Tuning an antibody interface against ribonuclease VapC

The starting design is an antibody Fv that rests its heavy-chain loops on helices and neighbouring loops of ribonuclease VapC from Chromatiales. All structures and outcomes here are computed predictions, unverified by experiment.

Target: MIFLDASAIIYLFEGDVEAQAAVRRALTELYTPGPSSPLAVSALSRLECRIRPLREGNTALLKRYDAFFMDPGLEVITLDTSVIDRAAELRAHQRLRTPHALQAVSLLVANDRGHFVTGGKDFAAVPGLRVRCLWDQK

Starting design: VH: EVQLVESGGGLVQPGGSLKLSCAASGFTFSNHDMNWVRQAPGKGLEWVARIFIWPILGDTYYADSVKDRFTISRDDSKNTAYLQMNNLKTEDTAVYYCARNPDVKTRTLDYWGQGTLVTVSS VL: QTVVTQEPSLTVSPGGTVTLTCGSSTGAVTTGNHANWVQQKPGQAPRGLIGSTSNRFSGTPARFSGSLLGGKAALTLSGVQPEDEAEYYCLLAFDEILVFGGGTKLTVL

Modelled complex:
Amino acid sequence: MIFLDASAIIYLFEGDVEAQAAVRRALTELYTPGPSSPLAVSALSRLECRIRPLREGNTALLKRYDAFFMDPGLEVITLDTSVIDRAAELRAHQRLRTPHALQAVSLLVANDRGHFVTGGKDFAAVPGLRVRCLWDQK
Amino acid sequence: EVQLVESGGGLVQPGGSLKLSCAASGFTFSNHDMNWVRQAPGKGLEWVARIFIWPILGDTYYADSVKDRFTISRDDSKNTAYLQMNNLKTEDTAVYYCARNPDVKTRTLDYWGQGTLVTVSS
Amino acid sequence: QTVVTQEPSLTVSPGGTVTLTCGSSTGAVTTGNHANWVQQKPGQAPRGLIGSTSNRFSGTPARFSGSLLGGKAALTLSGVQPEDEAEYYCLLAFDEILVFGGGTKLTVL
């Protein structure tokens, strides 16, 4: 399972050529052939990705995000009680903001051997999280 | 047995449109980039388009000769790749092949279909 | 415009050895160009032989080998058979774009 947090999704849809290339390199390097879609996101990312397009009235970009999150080939991990409770425990023992804790735990609950692809810097301290940082790919 | 079967070729007038299909079997289609390659009568091979394994990411690539006129797509639930060809020109006359990339880490073509003929003429 | 250059034609005797080359207008061919050799016999669909410089695809005879030689991709046929008479295309990747060479017509006499 390859998991994209909200920042990685934003890199793909709104980033420059270099940012988009960084995500594609990460996906290609982490790819392992499998019987199902290896790509997953948190349902929280639909909120996080839509903030700027809603603020700017960018209806074309909103339609692109809607199509992405509704694609049957994408695994969208819900924020159920198991994710919320584990995110609360993580945040109680780590200096993470709530959105970052929910992102990390979404993957850990779904697949503890999955790869967490992010443009963020706060995830290195999360125990058991296999982090692929987009900002150090040069 | 890996098989790729192209369909949808035919005779079309300049400025017209045509949609090609490539039906795949004998392998896990969702693990492979798919390509279209064409060959004009008596000419060499020309790469046309490539689509990445995750169509939801919108990663498509085109030769300059077809950019903005052709659109490659895939439907993994049907094991099928497509080539939508718009504003067709006489120089688009060719046999169109679909070809499989065996490994997403490289950009190579191993298995090919038998091709479908597209003729663009008045 | 990127150009991939191959010998237009080569002749080899049965049992002989021949090397086809594939050059790039952008400079030396490297492993990053993922050199791919494709065979096409008259009236037939193309068939991939070798990918990523030297990797023989399933069903490719061992007499076909791929390498880099003098800044070019190379396809070497050792112990050439009459059925190897075909056109051979080189395909190179330049980032996300793929470019075919003009093809080499191999004649076995």
């Amino acid at each position: 399972m390859i998991f994209l947090d909200a920042s990685a999704i934003i890199y793909l849809f709104e980033g420059d050529v270099e940012a988009q290339a960084a995500v594609r390199r990460a996906l290609t390097e982490l790819y392992t052939p499998g019987p199902s879609s290896p790509l997953a996101v948190s349902a929280l990312s639909r909120l996080e990705c839509r903030i700027r397009p809603l603020r700017e009235g960018n209806t074309a970009l909103l339609k692109r995000y809607d199509a992405f999150f509704m694609d049957p080939g994408l695994e969208v991990i819900t924020l159920d009680t198991s994710v919320i409770d584990r995110a609360a425990e993580l945040r109680a023992h780590q200096r993470l903001r709530t959105p970052h804790a929910l992102q990390a735990v979404s993957l850990l609950v779904a697949n503890d051997r999955g790869h967490f692809v992010t443009g963020g810097k706060d995830f290195a301290a999360v125990p058991g999280l296999r982090v692929r940082c987009l900002w150090d790919q040069k | 047995e890996v098989q790729l079967v192209e369909s949808g070729g035919g005779l079309v007038q300049p400025g017209g449109s045509l949609k090609l299909s490539c039906a795949a079997s004998g392998f896990t289609f969702s693990n492979h980039d798919m390509n279209w390659v064409r060959q004009a009568p008596g000419k060499g091979l020309e790469w046309v388009a490539r689509i990445f394994i995750w169509p939801i990411l919108g990663d498509t690539y085109y030769a300059d000769s077809v950019k903005d006129r052709f659109t490659i797509s895939r439907d993994d639930s049907k094991n099928t790749a497509y080539l939508q060809m718009n504003n067709l020109k006489t120089e688009d006359t060719a046999v169109y092949y679909c070809a499989r990339n065996p490994d997403v880490k490289t950009r190579t073509l191993d298995y090919w279909g038998q091709g479908t003929l597209v003729t663009v003429s008045s | 415009q990127t150009v991939v250059t191959q010998e237009p034609s080569l002749t080899v005797s049965p049992g002989g050895t021949v090397t086809l080359t594939c050059g790039s207008s952008t400079g030396a061919v490297t492993t990053g160009n993922h050199a791919n050799w494709v065979q096409q016999k008259p009236g037939q669909a193309p068939r991939g032989l070798i990918g990523s410089t030297s990797n023989r695809f399933s069903g490719t005879p061992a007499r076909f080998s791929g390498s880099l030689l003098g800044g070019k991709a190379a396809l070497t046929l050792s112990g050439v058979q009459p059925e190897d008479e075909a056109e051979y295309y080189c395909l190179l990747a330049f980032d996300e774009i793929l470019v075919f060479g003009g093809g080499t017509k191999l004649t076995v006499l």

Binder residues carry H: (heavy) or L: (light) and are numbered sequentially along each chain; unprefixed residues belong to the target.

In CDR-H2, H:Trp54, H:Ile56 and H:Leu57 cover a hydrophobic patch that includes Leu27, Leu39 and Phe68, while H:Asp59 forms a salt bridge with Arg24. The target's Tyr31 hydrogen-bonds to H:Asn31 of CDR-H1 and touches H:Val104 of CDR-H3.

1. What do H:N31F in CDR-H1 and H:F52Q in CDR-H2 do? Prediction: the modelled interface deteriorates sharply. Phenylalanine cannot make asparagine's side-chain hydrogen bonds, which may matter at Tyr31, whereas H:Phe52 only grazes Thr28 before mutation. The mutant has no reliable placement, so the cause is uncertain.

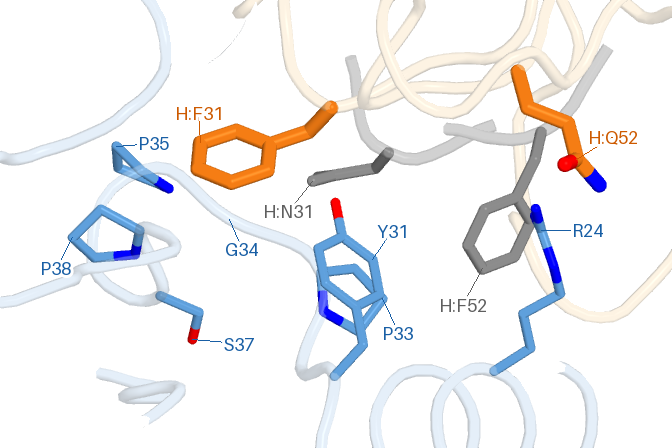
H:N31F and H:F52Q near Arg24, Tyr31 and Pro33, with old side chains gray, new ones orange and target residues blue. Only one of the repeated predictions is pictured each time, with dashes for its possible hydrogen bonds; the text goes by what most predictions agree on, which may be fewer bonds.

2. How does the starting design take H:N31T, H:L57F and H:V104L? Prediction: its computed affinity falls steeply, and the new contacts are unresolved. Two mutations alter residues touching Tyr31, and the third may crowd Leu39 by replacing leucine with a ring.

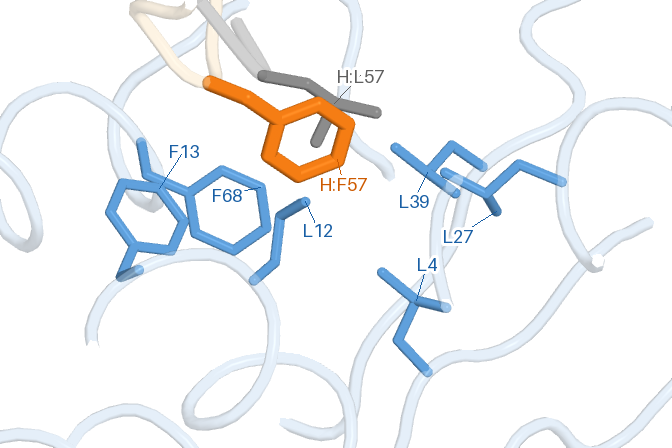
H:L57F with Leu12, Leu39 and Phe68.

3. What about H:N31Y, H:D59W and, in CDR-H3, H:R107L? Prediction: modelled affinity rises, and this mutant becomes the running best. H:Trp59 gives up the salt bridge but spreads over Leu12, Val23, Arg24 and Leu27, plausibly burying more nonpolar helical surface. H:Tyr31 lies against Pro33 and Gly34, hydrogen-bonding to the Gly34 backbone instead of Tyr31. Position H:107 makes no lasting contact before or after. Elsewhere, H:Lys105 gains Glu29 and a hydrogen bond to the Tyr31 backbone, and L:Glu96 settles against Arg24. No single mutation can take the credit.

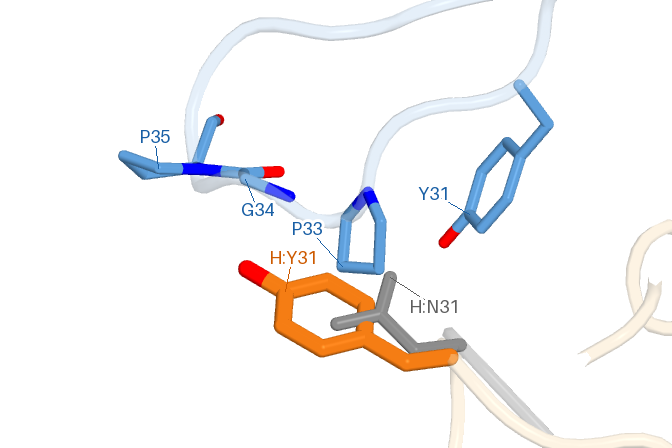
H:N31Y with Tyr31, Pro33 and Gly34.

4. What follows from H:K105T in CDR-H3 with L:E96W in CDR-L3? Prediction: a large fall in expected affinity, with no dependable pose. Tryptophan cannot keep glutamate's salt bridge to Arg24, and threonine lacks lysine's reach and positive charge beside Glu29. Either loss could contribute.

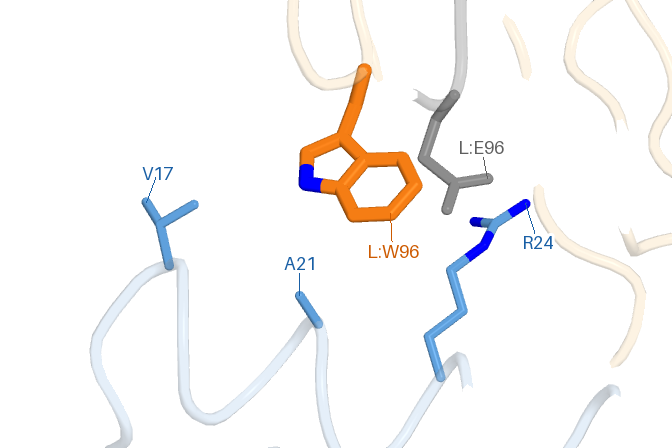
L:E96W with Val17, Ala21 and Arg24.

5. How do H:D33N in CDR-H1 and H:I56A fare? Prediction: the modelled interface improves, and both mutations carry forward. Alanine loses Leu74 but keeps Phe68 and Asp71, and its backbone now hydrogen-bonds to Asp71. A smaller side chain may let the loop reseat: H:Trp54 gains Thr28, H:Phe52 leaves it, and H:Leu57 trades Leu12 for Phe68. H:Lys105 loses its hydrogen bond. Position H:33 has no steady contact, though removing its charge could act indirectly.

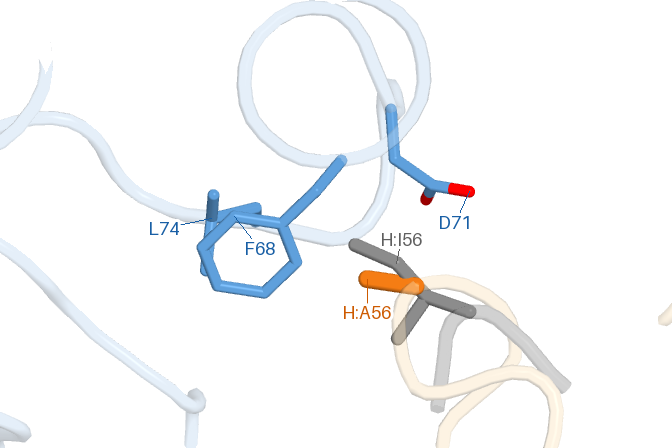
H:I56A with Phe68, Asp71 and Leu74.

6. What if H:F52G accompanies H:A56I? Prediction: computed affinity falls, so the running best stands. Glycine loses phenylalanine's contact with Arg24. Isoleucine recovers Leu74 but gives up the backbone hydrogen bond to Asp71, and the recent gains of H:Trp54 and H:Leu57 disappear. This fits a preference for a small H:56, although the missing ring may matter as much.

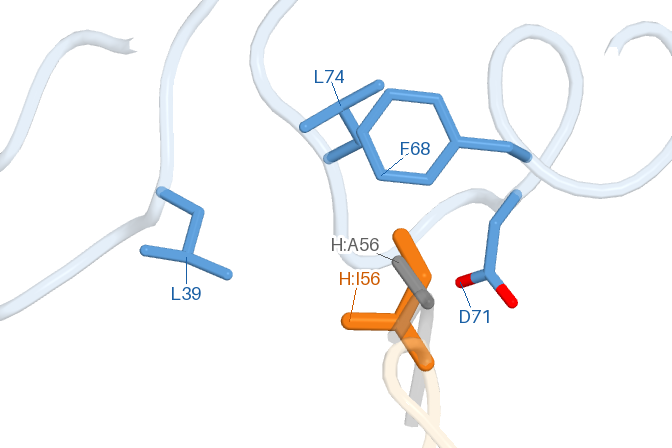
H:A56I with Phe68, Asp71 and Leu74.

7. Where do H:Y31D, H:W54L and L:E96F lead? Prediction: the modelled interface deteriorates severely, leaving the binder's position uncertain. The mutant removes one ring from Pro33 and Gly34, another from Leu27, Thr28, Tyr31 and Leu39, and the charge paired with Arg24. Several anchors probably weaken together.

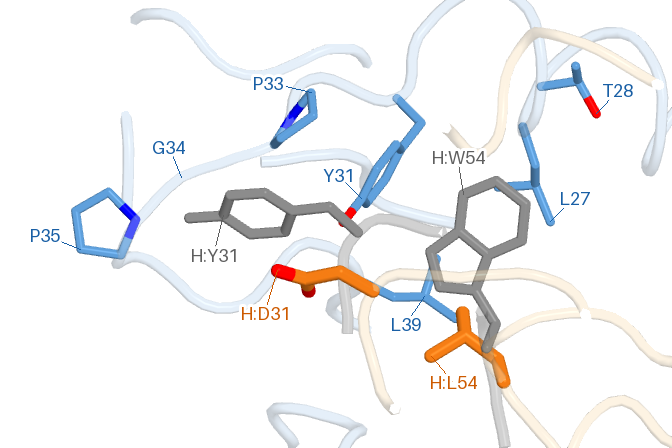
H:W54L and H:Y31D with Leu27, Tyr31 and Pro33.

8. What comes of H:H32Y in CDR-H1 with H:P55I and H:L57I in CDR-H2? Prediction: expected affinity rises, and all three join the running best. H:Ile57 keeps Leu39 and exchanges Phe68 for Leu12, so its branching may suit this patch. H:Tyr31 drops its hydrogen bond to Gly34 and makes one through its own backbone to Tyr31. Position H:32 still has no steady contact and H:55 only brushes Asp71, so direct contacts do not explain their roles.

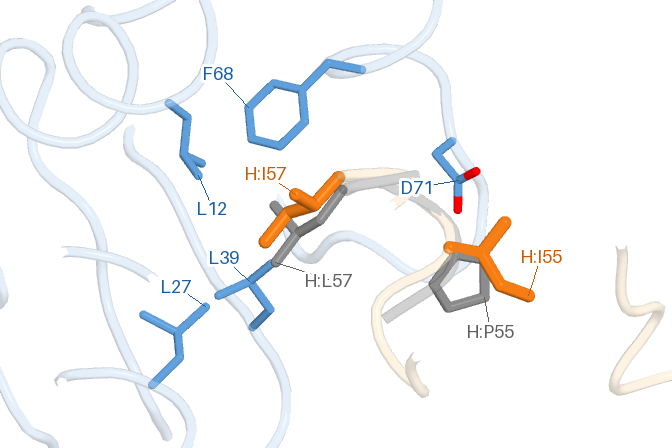
H:L57I and H:P55I with Leu12, Leu39 and Asp71.

9. How does the design respond to H:Y31A and H:V104E? Prediction: modelled affinity falls a long way, and no trustworthy pose emerges. Alanine is probably too small to cover Pro33, Gly34 and Pro35 as tyrosine does. Glutamate puts a charge where valine nestles against Thr28 and Tyr31, which may be costly to bury.

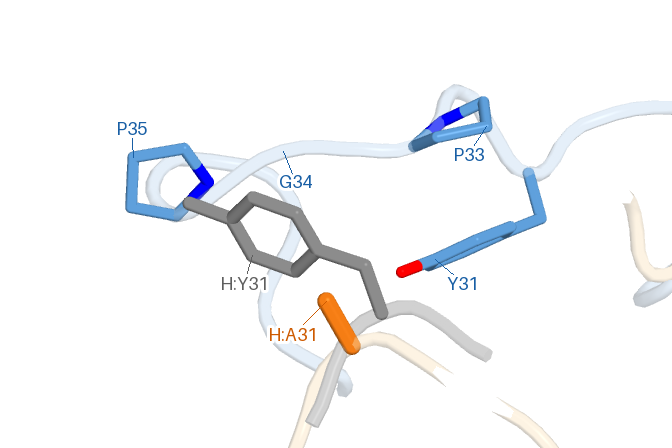
H:Y31A with Pro33, Gly34 and Pro35.

10. What happens with H:Y31D, H:F52D and H:I57L? Prediction: the modelled interface deteriorates greatly. H:Asp31 hydrogen-bonds to Tyr31 and touches Pro33 but misses Gly34 and Pro35. H:Asp52 loses Arg24 despite their opposite charges. H:Leu57 adds Phe68, yet H:Trp54 and H:Val104 leave Thr28, and H:Trp59 leaves Val23. Small acids seem poor substitutes for these rings.

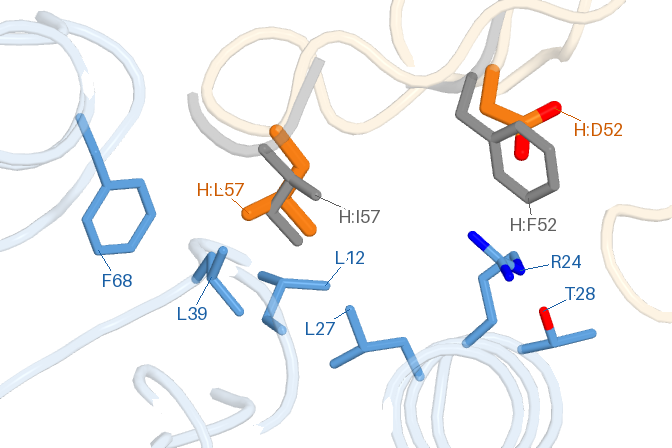
H:I57L and H:F52D with Leu12, Arg24 and Phe68.

11. What is the effect of H:A56V with L:E96R? Prediction: a steep fall in computed affinity, without a settled placement. Arginine replaces the salt-bridge partner of Arg24 with a like charge, which probably repels it. Valine may also be too bulky beside Phe68 and Asp71.

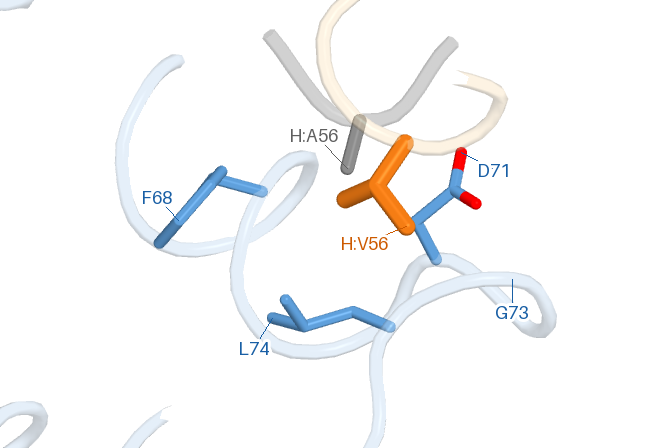
H:A56V, overlaid on the earlier design's pose, with Phe68, Asp71 and Leu74.

12. How about H:Y31R, H:I57M and H:V104T? Prediction: expected affinity falls sharply, and the new contacts cannot be read reliably. Flexible side chains replace the ring on the Pro33 loop and the isoleucine on Leu12 and Leu39, perhaps fitting less snugly. Threonine keeps valine's shape but adds polarity beside Thr28 and Tyr31.

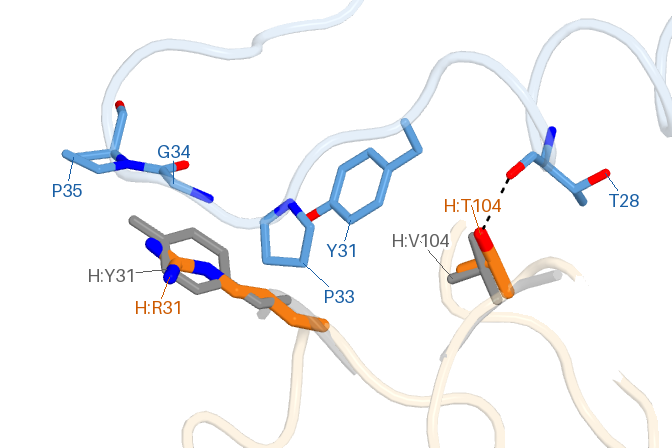
H:Y31R and H:V104T with Thr28, Tyr31 and Pro33.

13. What do H:W54Y and L:E96S bring? Prediction: a severe deterioration of the modelled interface, with the pose in doubt. Tyrosine is aromatic but may not span Leu27 to Leu39 as tryptophan does. Short, neutral serine cannot form the Arg24 salt bridge.

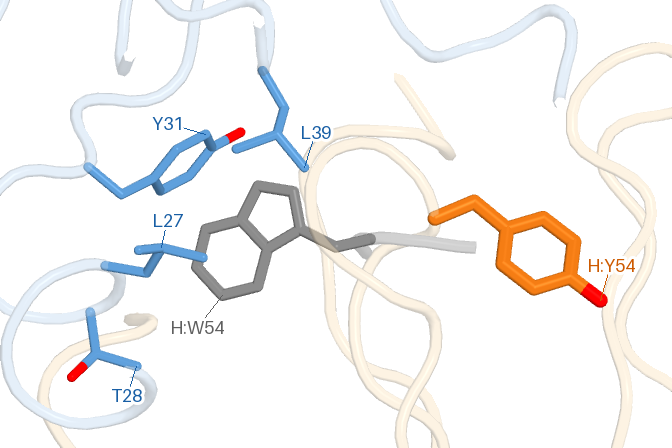
H:W54Y, overlaid on the earlier design's pose, with Leu27, Tyr31 and Leu39.

14. How do H:I55K, H:A56N and H:K105Q play out? Prediction: modelled affinity falls far below that of the running best. H:Lys55 only skims Asp71, forming no salt bridge, and H:Asn56 keeps Asp71 but loses Phe68. H:Gln105 moves from Glu29 to Thr28, hydrogen-bonding to its backbone, while H:Tyr31 loses its bond to Tyr31. The new polar contact apparently cannot offset the losses.

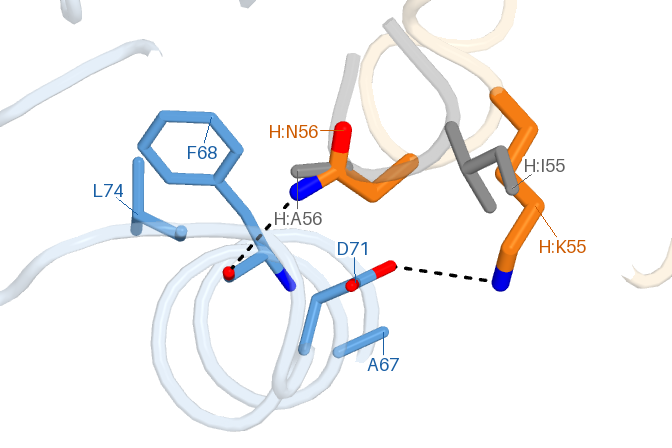
H:A56N and H:I55K with Phe68 and Asp71.

15. What results from H:Y31F, H:W54Y and H:W59L? Prediction: the modelled interface deteriorates drastically, and the binder has no clear seat. The ring on the Pro33 loop loses its hydroxyl, and both tryptophans touching Leu27 give way to smaller side chains. This suggests that size and shape matter beyond hydrophobicity alone.

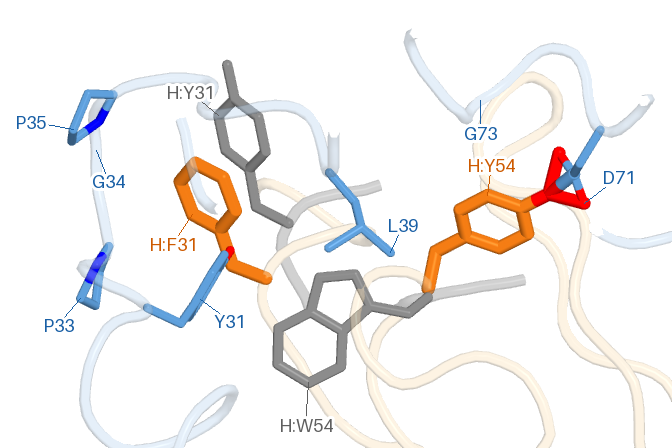
H:W54Y and H:Y31F with Tyr31, Pro33 and Leu39.

The best design overall is mutant 8, with a confidently modelled interface and a predicted affinity far above the start. It carries H:N31Y, H:H32Y, H:D33N, H:P55I, H:I56A, H:L57I, H:D59W and H:R107L.

Final design: VH: EVQLVESGGGLVQPGGSLKLSCAASGFTFSYYNMNWVRQAPGKGLEWVARIFIWIAIGWTYYADSVKDRFTISRDDSKNTAYLQMNNLKTEDTAVYYCARNPDVKTLTLDYWGQGTLVTVSS VL: QTVVTQEPSLTVSPGGTVTLTCGSSTGAVTTGNHANWVQQKPGQAPRGLIGSTSNRFSGTPARFSGSLLGGKAALTLSGVQPEDEAEYYCLLAFDEILVFGGGTKLTVL

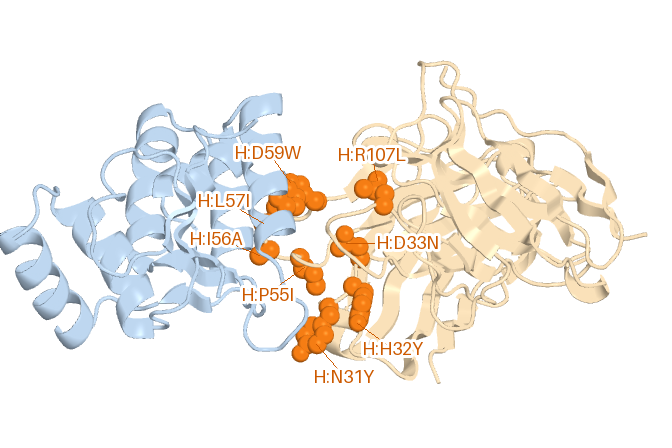
The whole final complex, with the target pale blue, the binder pale orange and side chains that differ from the start as orange spheres.

What does VapC want from a binder? Because mutations always come in groups here, each preference is an inference. The predictions favor broad nonpolar coverage from CDR-H2: tryptophans at H:54 and H:59 around Leu27, isoleucine at H:57 against Leu12 and Leu39, and a small alanine at H:56 beside Phe68 and Asp71. They favor tyrosine at H:31 along Pro33 to Pro35, with aliphatic H:Ile53 and H:Val104 against Tyr31. Arg24 is best met by the ring of H:Phe52, a hydrogen bond from framework H:Tyr61 and an acid at L:96, while H:Lys105 lies beside Glu29.

The predictions argue against shrinking the aromatic anchors, enlarging H:56, putting polar or charged groups into nonpolar contacts, and removing the charge that pairs with Arg24.